Student: A tryptophan in a loop, with other aromatic residues nearby, marks this site on an RcnB family protein from Sphingomonas rhizophila. The target sequence is: MSRVFRETRRDMTVRDRWNSDWRNDRRYDWRRYRDYNRSLFYLGSYYDPFGYGYNRFQIGWSLWPSYYGQNYWINDPWQYRLPPAYGPYRWVRYWDDALLVNVYTGEVVDVLYSFFW

The starting nanobody is: EVQLVESGGGLVQPGGSLRLSCAASGRTISTYNVGWFRQAPGQEREFVALISRSGYKTDYSDSAKGRFTISRDNAKNTVYLQMNSLKPEDTGVYFCAAGRDPSLHFAYWGQGTQVTVSS

The two are predicted to dock like this:
């Protein structure tokens, strides 16, 4: 069941939930965009907040809070042709992955592995 | 494998303090990330605090920040949770858990210790 903290829990409706339908929207054709904009996706070094190596985080996992601290946010998802995050969600960088994380629970609700170079 | 035993729970009045201990055996706790979780009756188990295996880094739930402090004593093979300014909503069974992955998917769990905050 949800790991949502009780006093910050909000009433979530079906229309508040994240879904992957954006992947069918041609505005967010990031694979083609990346092929024509390769240098944009070459990021600098990633510094793990705990000094750990890469772990392949999966949808449904809950991250430790420091992994989705503001220093790791992708502030302009459109720059990479990702959809805007809405409600409790934020796109974050994790090594070369882009993760969509619920910042109230830490839950990973979408992931693009090896998104960056 | 590592075995974990929690202790230090009890009955306390609101505003009071408790120190929980998570004693490890079988393996040294120094190679594990350790977390504290709590579960009230009828509720999901919820994250409270964690300390990395290096001991340099901690994270807390929003409810724990500023009131609770996690620490480790590798020489005693023990992790502590100091809980101050306790509230009735802190009532529940507190579990320690250990794992090597940097996620809330911990492999090893203790049996829990009861904390009750009531007047």
């Amino acid at each position: 069941m949800s790991r949502v903290f009780r006093e910050t829990r909000r009433d979530m409706t079906v229309r508040d939930r994240w879904n992957s339908d954006w992947r069918n929207d041609r505005r967010y054709d990031w694979r083609r965009y990346r092929d024509y904009n390769r240098s944009l996706f070459y990021l600098g070094s990633y510094y793990d907040p705990f000094g750990y190596g890469y772990n392949r985080f999966q949808i449904g996992w809950s991250l430790w809070p420091s992994y989705y601290g503001q220093n790791y946010w992708i502030n302009d998802p459109w720059q990479y042709r990702l959809p805007p995050a809405y409600g409790p969600y934020r796109w974050v960088r994790y090594w070369d992955d882009a993760l969509l994380v619920n910042v109230y629970t830490g839950e990973v609700v979408d992931v693009l592995y090896s998104f960056f170079w | 494998e590592v075995q974990l035993v929690e202790s230090g729970g009890g009955l306390v009045q609101p505003g009071g303090s408790l120190r929980l201990s998570c004693a490890a055996s079988g393996r040294t706790i120094s190679t594990y990330n350790v977390g504290w979780f709590r579960q009230a009756p009828g509720q999901e188990r919820e994250f409270v605090a964690l300390i990395s295996r290096s001991g340099y880094k901690t994270d807390y739930s929003d409810s724990a920040k500023g009131r609770f402090t996690i620490s480790r004593d590798n020489a005693k093979n023990t992790v502590y949770l100091q809980m101050n300014s306790l509230k009735p909503e802190d009532t529940g069974v507190y579990f320690c858990a250990a794992g090597r992955d940097p996620s809330l998917h911990f492999a090893y769990w203790g049996q829990g210790t009861q904390v009750t905050v009531s007047s």

How does it sit on the target?

Tutor: All the structures and binding changes here come from computation, and none is an experimental observation. With each chain numbered sequentially, that tryptophan is the target's Trp64. The binder's Asn33 in CDR1, Leu50 in CDR2, and Pro102 and Leu104 in CDR3 gather around it. CDR3 also follows the target's Trp61 and Ser62, while CDR2 reaches Phe50, Pro65 and Ser66. Each mutant is compared with the template, meaning the best design so far.

Student: What does Asp101→Arg do in CDR3?

Tutor: It ranks better and becomes the template. The aspartate only grazes the target's Asn55 and Trp64, whereas arginine lies against Trp61, and the binder's His105 gains a hydrogen bond to the backbone of target Ser62. A long, positively charged side chain suits an aromatic ring, which may explain the gain.

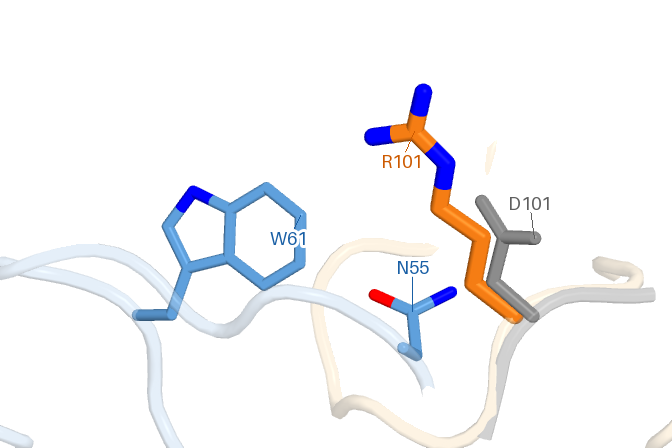
Asp101→Arg, with the old side chain in gray, the new one in orange, and the target's Asn55 and Trp61 in blue. Throughout, dashed lines are the polar contacts of just the one model drawn; the description keeps to bonds found in a majority of the models.

Student: And Pro102→Arg, next door?

Tutor: Predicted affinity falls. Proline nestles among the target's Tyr52, Asn55, Phe57, Trp64 and Tyr67. Arginine adds a salt bridge to Asp48 and a hydrogen bond to the Gly53 backbone, but leaves Phe57 and Tyr67. The binder shifts, and its Asn33 and Arg53 lose their hydrogen bonds to target Tyr52. In this setting the losses seem to outweigh the additions, so proline stays.

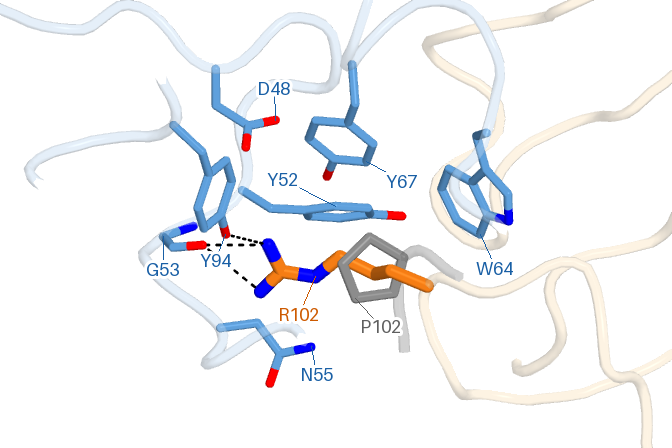
Pro102→Arg among the target's Asp48, Tyr52, Gly53, Asn55, Trp64 and Tyr67.

Student: How does His105→Asn fare?

Tutor: It ranks far better and is carried forward. This CDR3 histidine touches the target's Trp61 and hydrogen-bonds to the Ser62 backbone, and asparagine keeps only the bond. A smaller amide may make that bond more comfortably, but the contacts don't explain so large a gain.

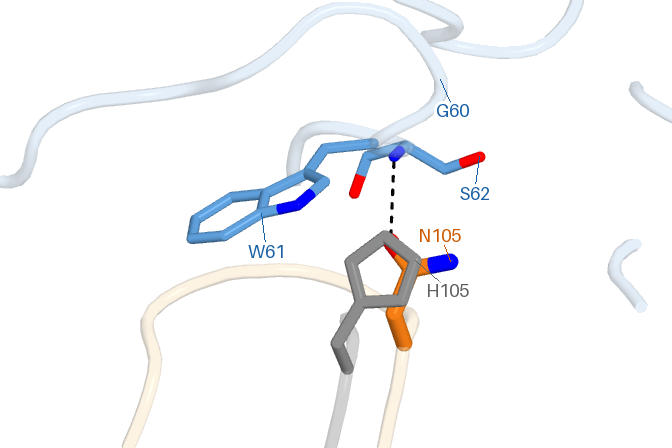
His105→Asn beside the target's Gly60, Trp61 and Ser62.

Student: What about Ser103→Trp?

Tutor: That ranks far worse. The serine's backbone hydrogen-bonds to the target's Trp64, placing it close against the site. With tryptophan there is no reliable binding arrangement to inspect, though I suspect the large ring crowds this part of CDR3.

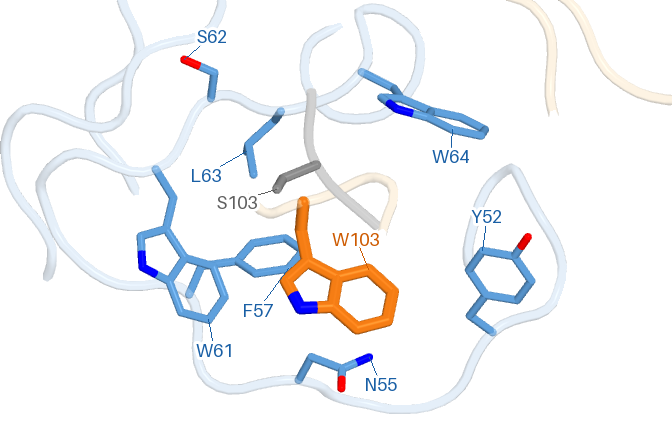
Ser103→Trp near the target's Phe57, Trp61, Ser62, Leu63 and Trp64.

Student: Suppose we take Leu104→Ser.

Tutor: The mutant ranks worse. Leucine rests on the target's Ser62 and Trp64 and pairs backbone to backbone with Ser62. Serine keeps the pairing but trades the packing on Trp64 for a hydrogen bond. The binder's Phe106 comes into contact with Trp64, and its Leu50 with target Phe50, yet these apparently don't replace leucine's nonpolar surface.

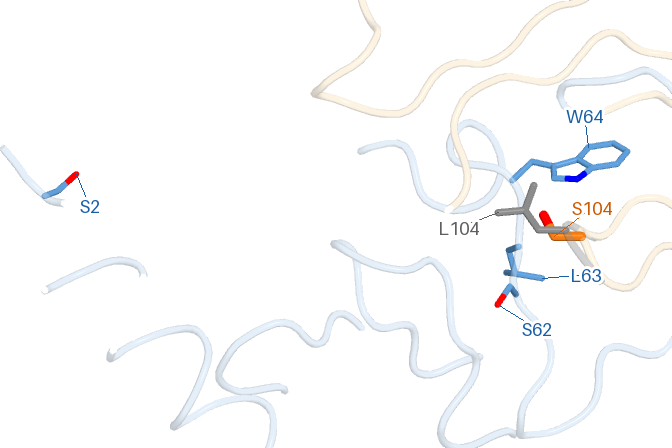
Leu104→Ser with the target's Ser62, Leu63 and Trp64.

Student: In CDR2, what comes of Ser52→Tyr + Arg53→Val?

Tutor: Predicted affinity falls sharply, and the binder's placement becomes uncertain. In the template, Ser52 just brushes the target's Phe50 and Tyr52, while Arg53 leans on that tyrosine and bonds to it through the backbone. The added ring might crowd the site, or valine might unsettle the loop, but their effects can't be separated.

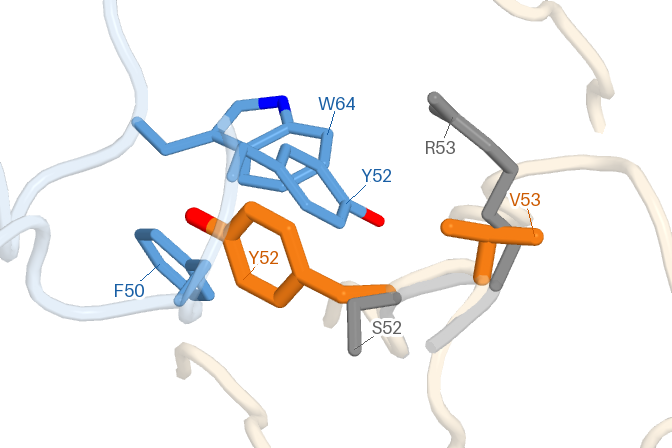
Ser52→Tyr + Arg53→Val, overlaid on the template's pose, by the target's Phe50, Tyr52 and Trp64.

Student: And Asn33→Tyr, in CDR1?

Tutor: It ranks far worse, with no dependable model of the complex. Asparagine hydrogen-bonds to the target's Tyr52 while touching Trp64. The space between those rings probably suits a short polar group better than another ring.

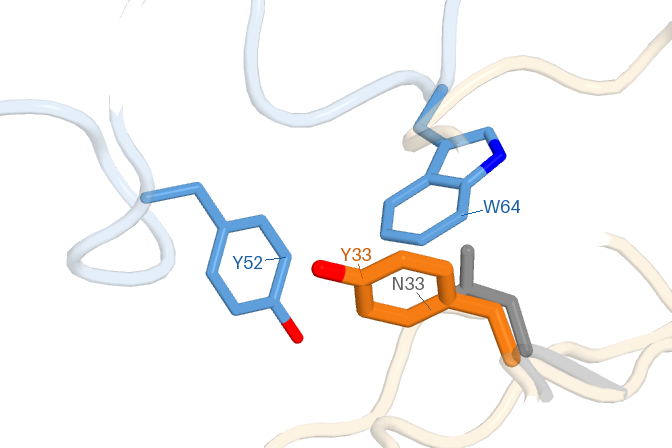
Asn33→Tyr with the target's Tyr52 and Trp64.

Student: What happens with Ser103→Asn?

Tutor: Predicted affinity rises, giving a new template. Asparagine keeps the backbone bond to the target's Trp64 and also reaches Trp61. The binder's Ser52 now touches Trp64 and its Leu104 touches Leu63, although its Arg53 no longer leans on target Tyr52. This position seems to have room for a modest extension, if not for tryptophan.

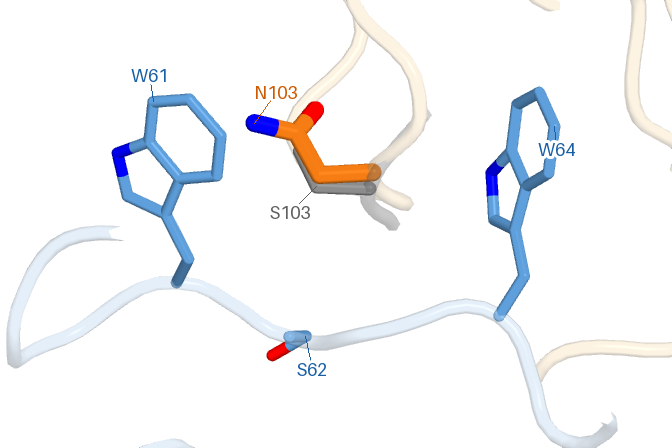
Ser103→Asn alongside the target's Trp61, Ser62 and Trp64.

Student: How about Leu104→Glu?

Tutor: There is a steep fall in predicted affinity, and no trustworthy pose emerges. Leucine now lies against the target's Ser62, Leu63 and Trp64. Glutamate would bring a negative charge to a largely nonpolar patch, where shedding its water is likely to be costly.

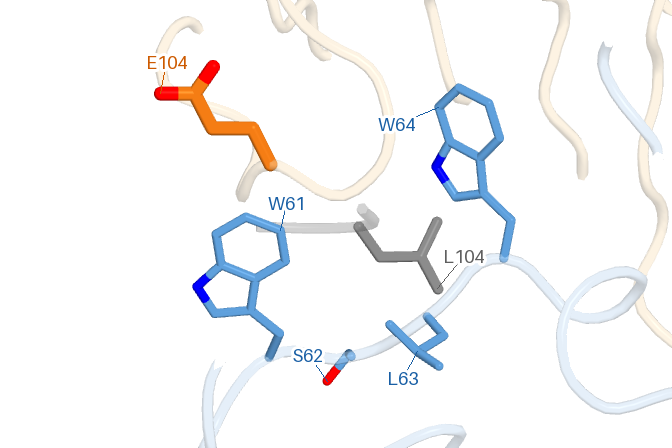
Leu104→Glu, overlaid on the template's pose, near the target's Trp61, Ser62, Leu63 and Trp64.

Student: What does Asp59→Glu do in CDR2?

Tutor: It ranks far worse. Both acids touch the target's Phe50, Pro65 and Ser66 and hydrogen-bond to the side chain and backbone of Ser66. Elsewhere, the binder's framework Phe47 leaves Pro65 and its Leu104 leaves Leu63, while its Arg53 regains packing on target Tyr52. The extra carbon may nudge the surfaces apart, though the contacts hardly account for the size of the drop.

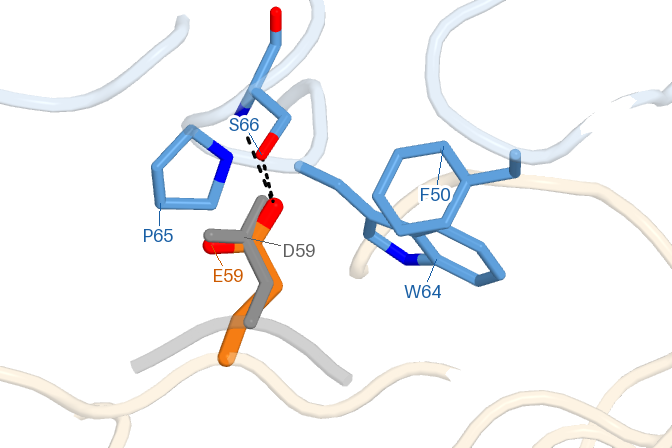
Asp59→Glu with the target's Phe50, Trp64, Pro65 and Ser66.

Student: Where does Pro102→Asn land?

Tutor: It ranks worse than the template. Asparagine keeps proline's contacts with the target's Tyr52, Phe57, Trp64 and Tyr67, and adds hydrogen bonds to Asn55 and Tyr67. Those bonds may not repay the loss of a rigid, nonpolar ring in this aromatic pocket.

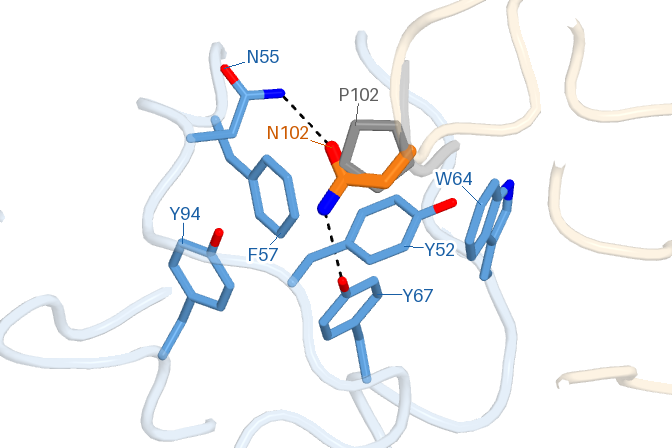
Pro102→Asn among the target's Tyr52, Asn55, Phe57, Trp64 and Tyr67.

Student: And Arg53→Trp?

Tutor: Predicted affinity falls. The binder's Arg53 hydrogen-bonds through its backbone to the target's Tyr52, whereas tryptophan loses that bond and scarcely meets the tyrosine. A side chain can affect a backbone bond, presumably by changing how the loop sits.

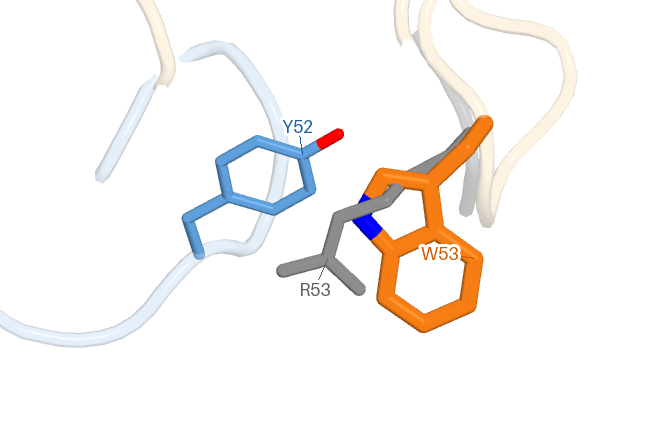
Arg53→Trp next to the target's Tyr52.

Student: What is the result of Leu104→Met?

Tutor: This one ranks worse. Methionine preserves the backbone pairing with the target's Ser62 and still covers Trp64, but misses Leu63. The binder's Ser52 also leaves Trp64 and its Asn105 loses the bond to Ser62, while its Arg53 settles back on target Tyr52. Being nonpolar seems insufficient here without leucine's shape.

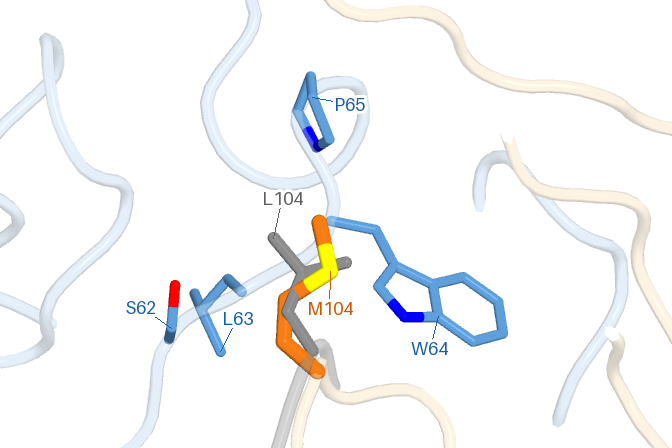
Leu104→Met against the target's Ser62, Leu63, Trp64 and Pro65.

Student: What about Gly55→Arg + Pro102→Arg?

Tutor: The pair ranks better, and both mutations enter the template. Gly55 in CDR2 has no lasting contact, but arginine there lies on the target's Tyr52 and hydrogen-bonds to the Gly51 backbone. Arg102 gives up proline's contact with Phe57, keeps Tyr52, Asn55 and Trp64, and bonds to Tyr67 and the Gly53 backbone.

The binder shifts, so that its Ser52 and the backbone of its Ser54 hydrogen-bond to target Tyr52 in place of Asn33 and Arg53, and its Lys57 touches that ring too. Arg102 alone ranks worse in an earlier template, so it may depend on this rearranged CDR2. However, positions 103 and 105 also differ now, and Arg55 never appears as a single mutation, so the credit stays with the pair.

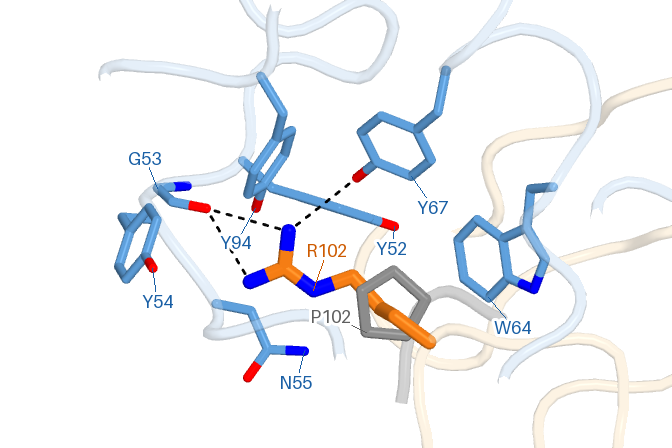
The Pro102→Arg mutation of the pair, with the target's Tyr52, Gly53, Asn55, Trp64 and Tyr67.

Student: From there, how does Arg102→Asn do?

Tutor: Predicted affinity falls. Asparagine touches the target's Phe57 and bonds to Asn55 and Tyr67, but loses arginine's bond to Gly53. The binder's Asn33 recovers its bond to target Tyr52, while its Ser52 and Ser54 lose theirs and its Arg55 lets go of Gly51. This suggests that Arg102 helps support the new CDR2 arrangement.

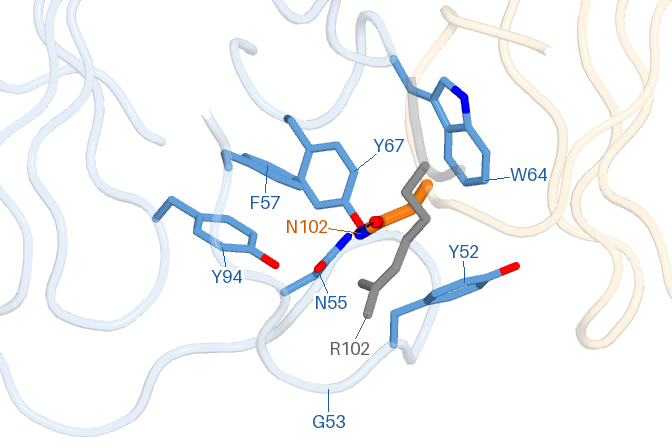
Arg102→Asn among the target's Tyr52, Gly53, Asn55, Phe57, Trp64 and Tyr67.

Student: And Leu104→Val?

Tutor: It ranks far worse and yields no convincing complex. Valine is shorter and branches closer to the backbone. It may fail to span the target's Leu63 and Trp64 as leucine does, or may disturb the backbone pairing with Ser62.

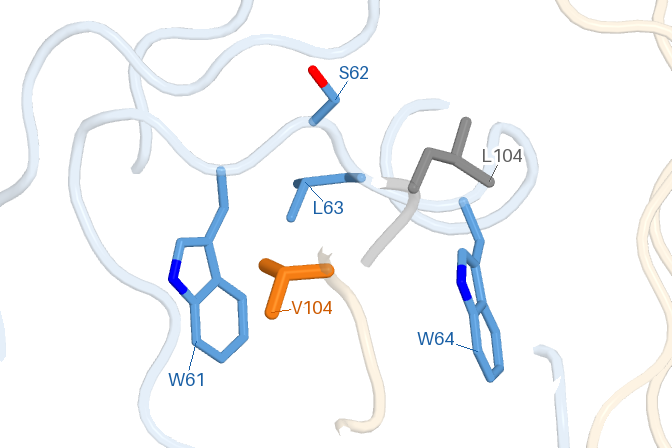
Leu104→Val, overlaid on the template's pose, beside the target's Trp61, Ser62, Leu63 and Trp64.

Student: What comes of Ser54→Trp + Leu104→Trp?

Tutor: Predicted affinity falls a long way, leaving the binding geometry unresolved. The binder's Ser54 sits against the target's Tyr52 and bonds to it through the backbone, while Leu104 fits along Ser62, Leu63 and Trp64. A bulky ring could disrupt either spot, so neither mutation can be singled out.

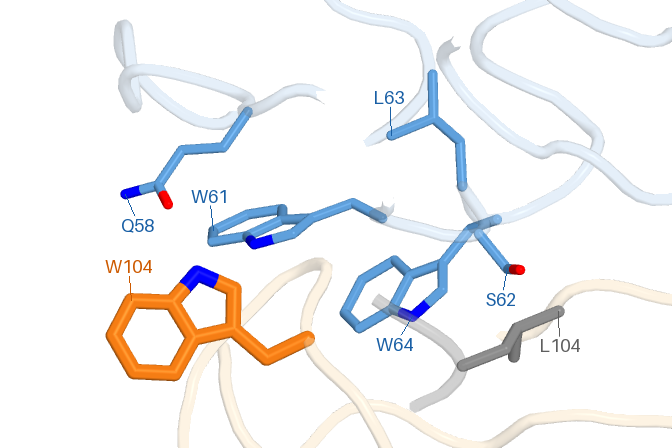
The Leu104→Trp mutation of the pair, overlaid on the template's pose, near the target's Gln58, Trp61, Ser62, Leu63 and Trp64.

Student: How does Arg102→His compare?

Tutor: It ranks worse. Histidine still touches the target's Tyr52 and Trp64, but loses the contact with Asn55 and the bonds to Gly53 and Tyr67. The binder's Lys57 also comes off target Tyr52. The short ring probably can't reach arginine's partners.

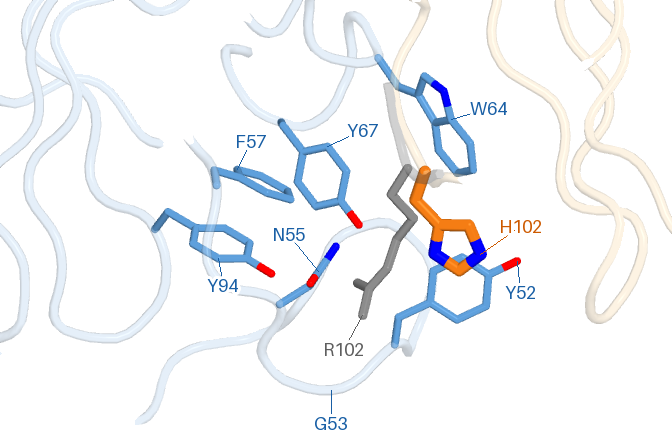
Arg102→His with the target's Tyr52, Gly53, Asn55, Trp64 and Tyr67.

Student: And Arg102→Lys?

Tutor: The mutant ranks far worse. Lysine likewise keeps only the target's Tyr52 and Trp64, the pose moves, and the binder's Asn105 loses a contact it makes with Trp61 in this template. Since the charge is unchanged, arginine's advantage probably lies in its flat guanidinium group, which can rest against rings while donating hydrogen bonds in several directions.

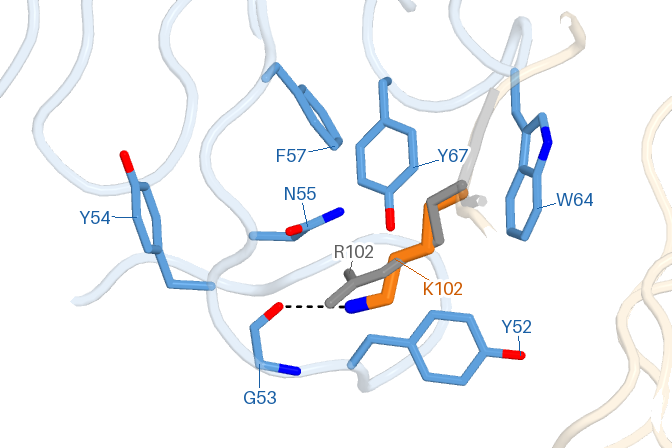
Arg102→Lys amid the target's Tyr52, Gly53, Asn55, Trp64 and Tyr67.

Student: Which design is best overall?

Tutor: The one carrying Gly55→Arg + Asp101→Arg + Pro102→Arg + Ser103→Asn + His105→Asn. It ranks far better than the starting nanobody, and its interface is predicted with confidence. Its sequence is: EVQLVESGGGLVQPGGSLRLSCAASGRTISTYNVGWFRQAPGQEREFVALISRSRYKTDYSDSAKGRFTISRDNAKNTVYLQMNSLKPEDTGVYFCAAGRRRNLNFAYWGQGTQVTVSS

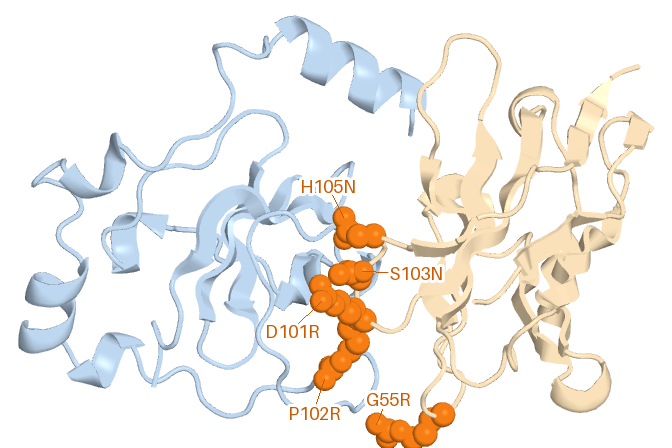
The whole final complex, with the target in pale blue, the binder in pale orange, and the side chains that differ from the start as orange spheres.

Student: So what does this target want from a binder?

Tutor: The predictions favor a CDR3 fitted closely along the target's stretch from Trp61 to Trp64. That means Arg101 against Trp61, compact amides at 103 and 105 bonding to Trp64 and Ser62, and Leu104 covering Leu63 and Trp64 while its backbone pairs with Ser62.

Around the target's Tyr52, they favor Arg55 together with Arg102, reaching the backbone of Gly51 and Gly53, alongside the small polar side chains already at binder positions 33, 52 and 54. Without Arg55, proline is the preferred residue among those tried at 102. At the target's Ser66, they favor the short acid Asp59.

They argue against large rings at binder positions 33, 53 and 103, and against smaller, charged or differently shaped replacements for Leu104. Even Asp59→Glu and Arg102→Lys are costly, so a matching charge is no substitute for the length and shape that fit this aromatic surface.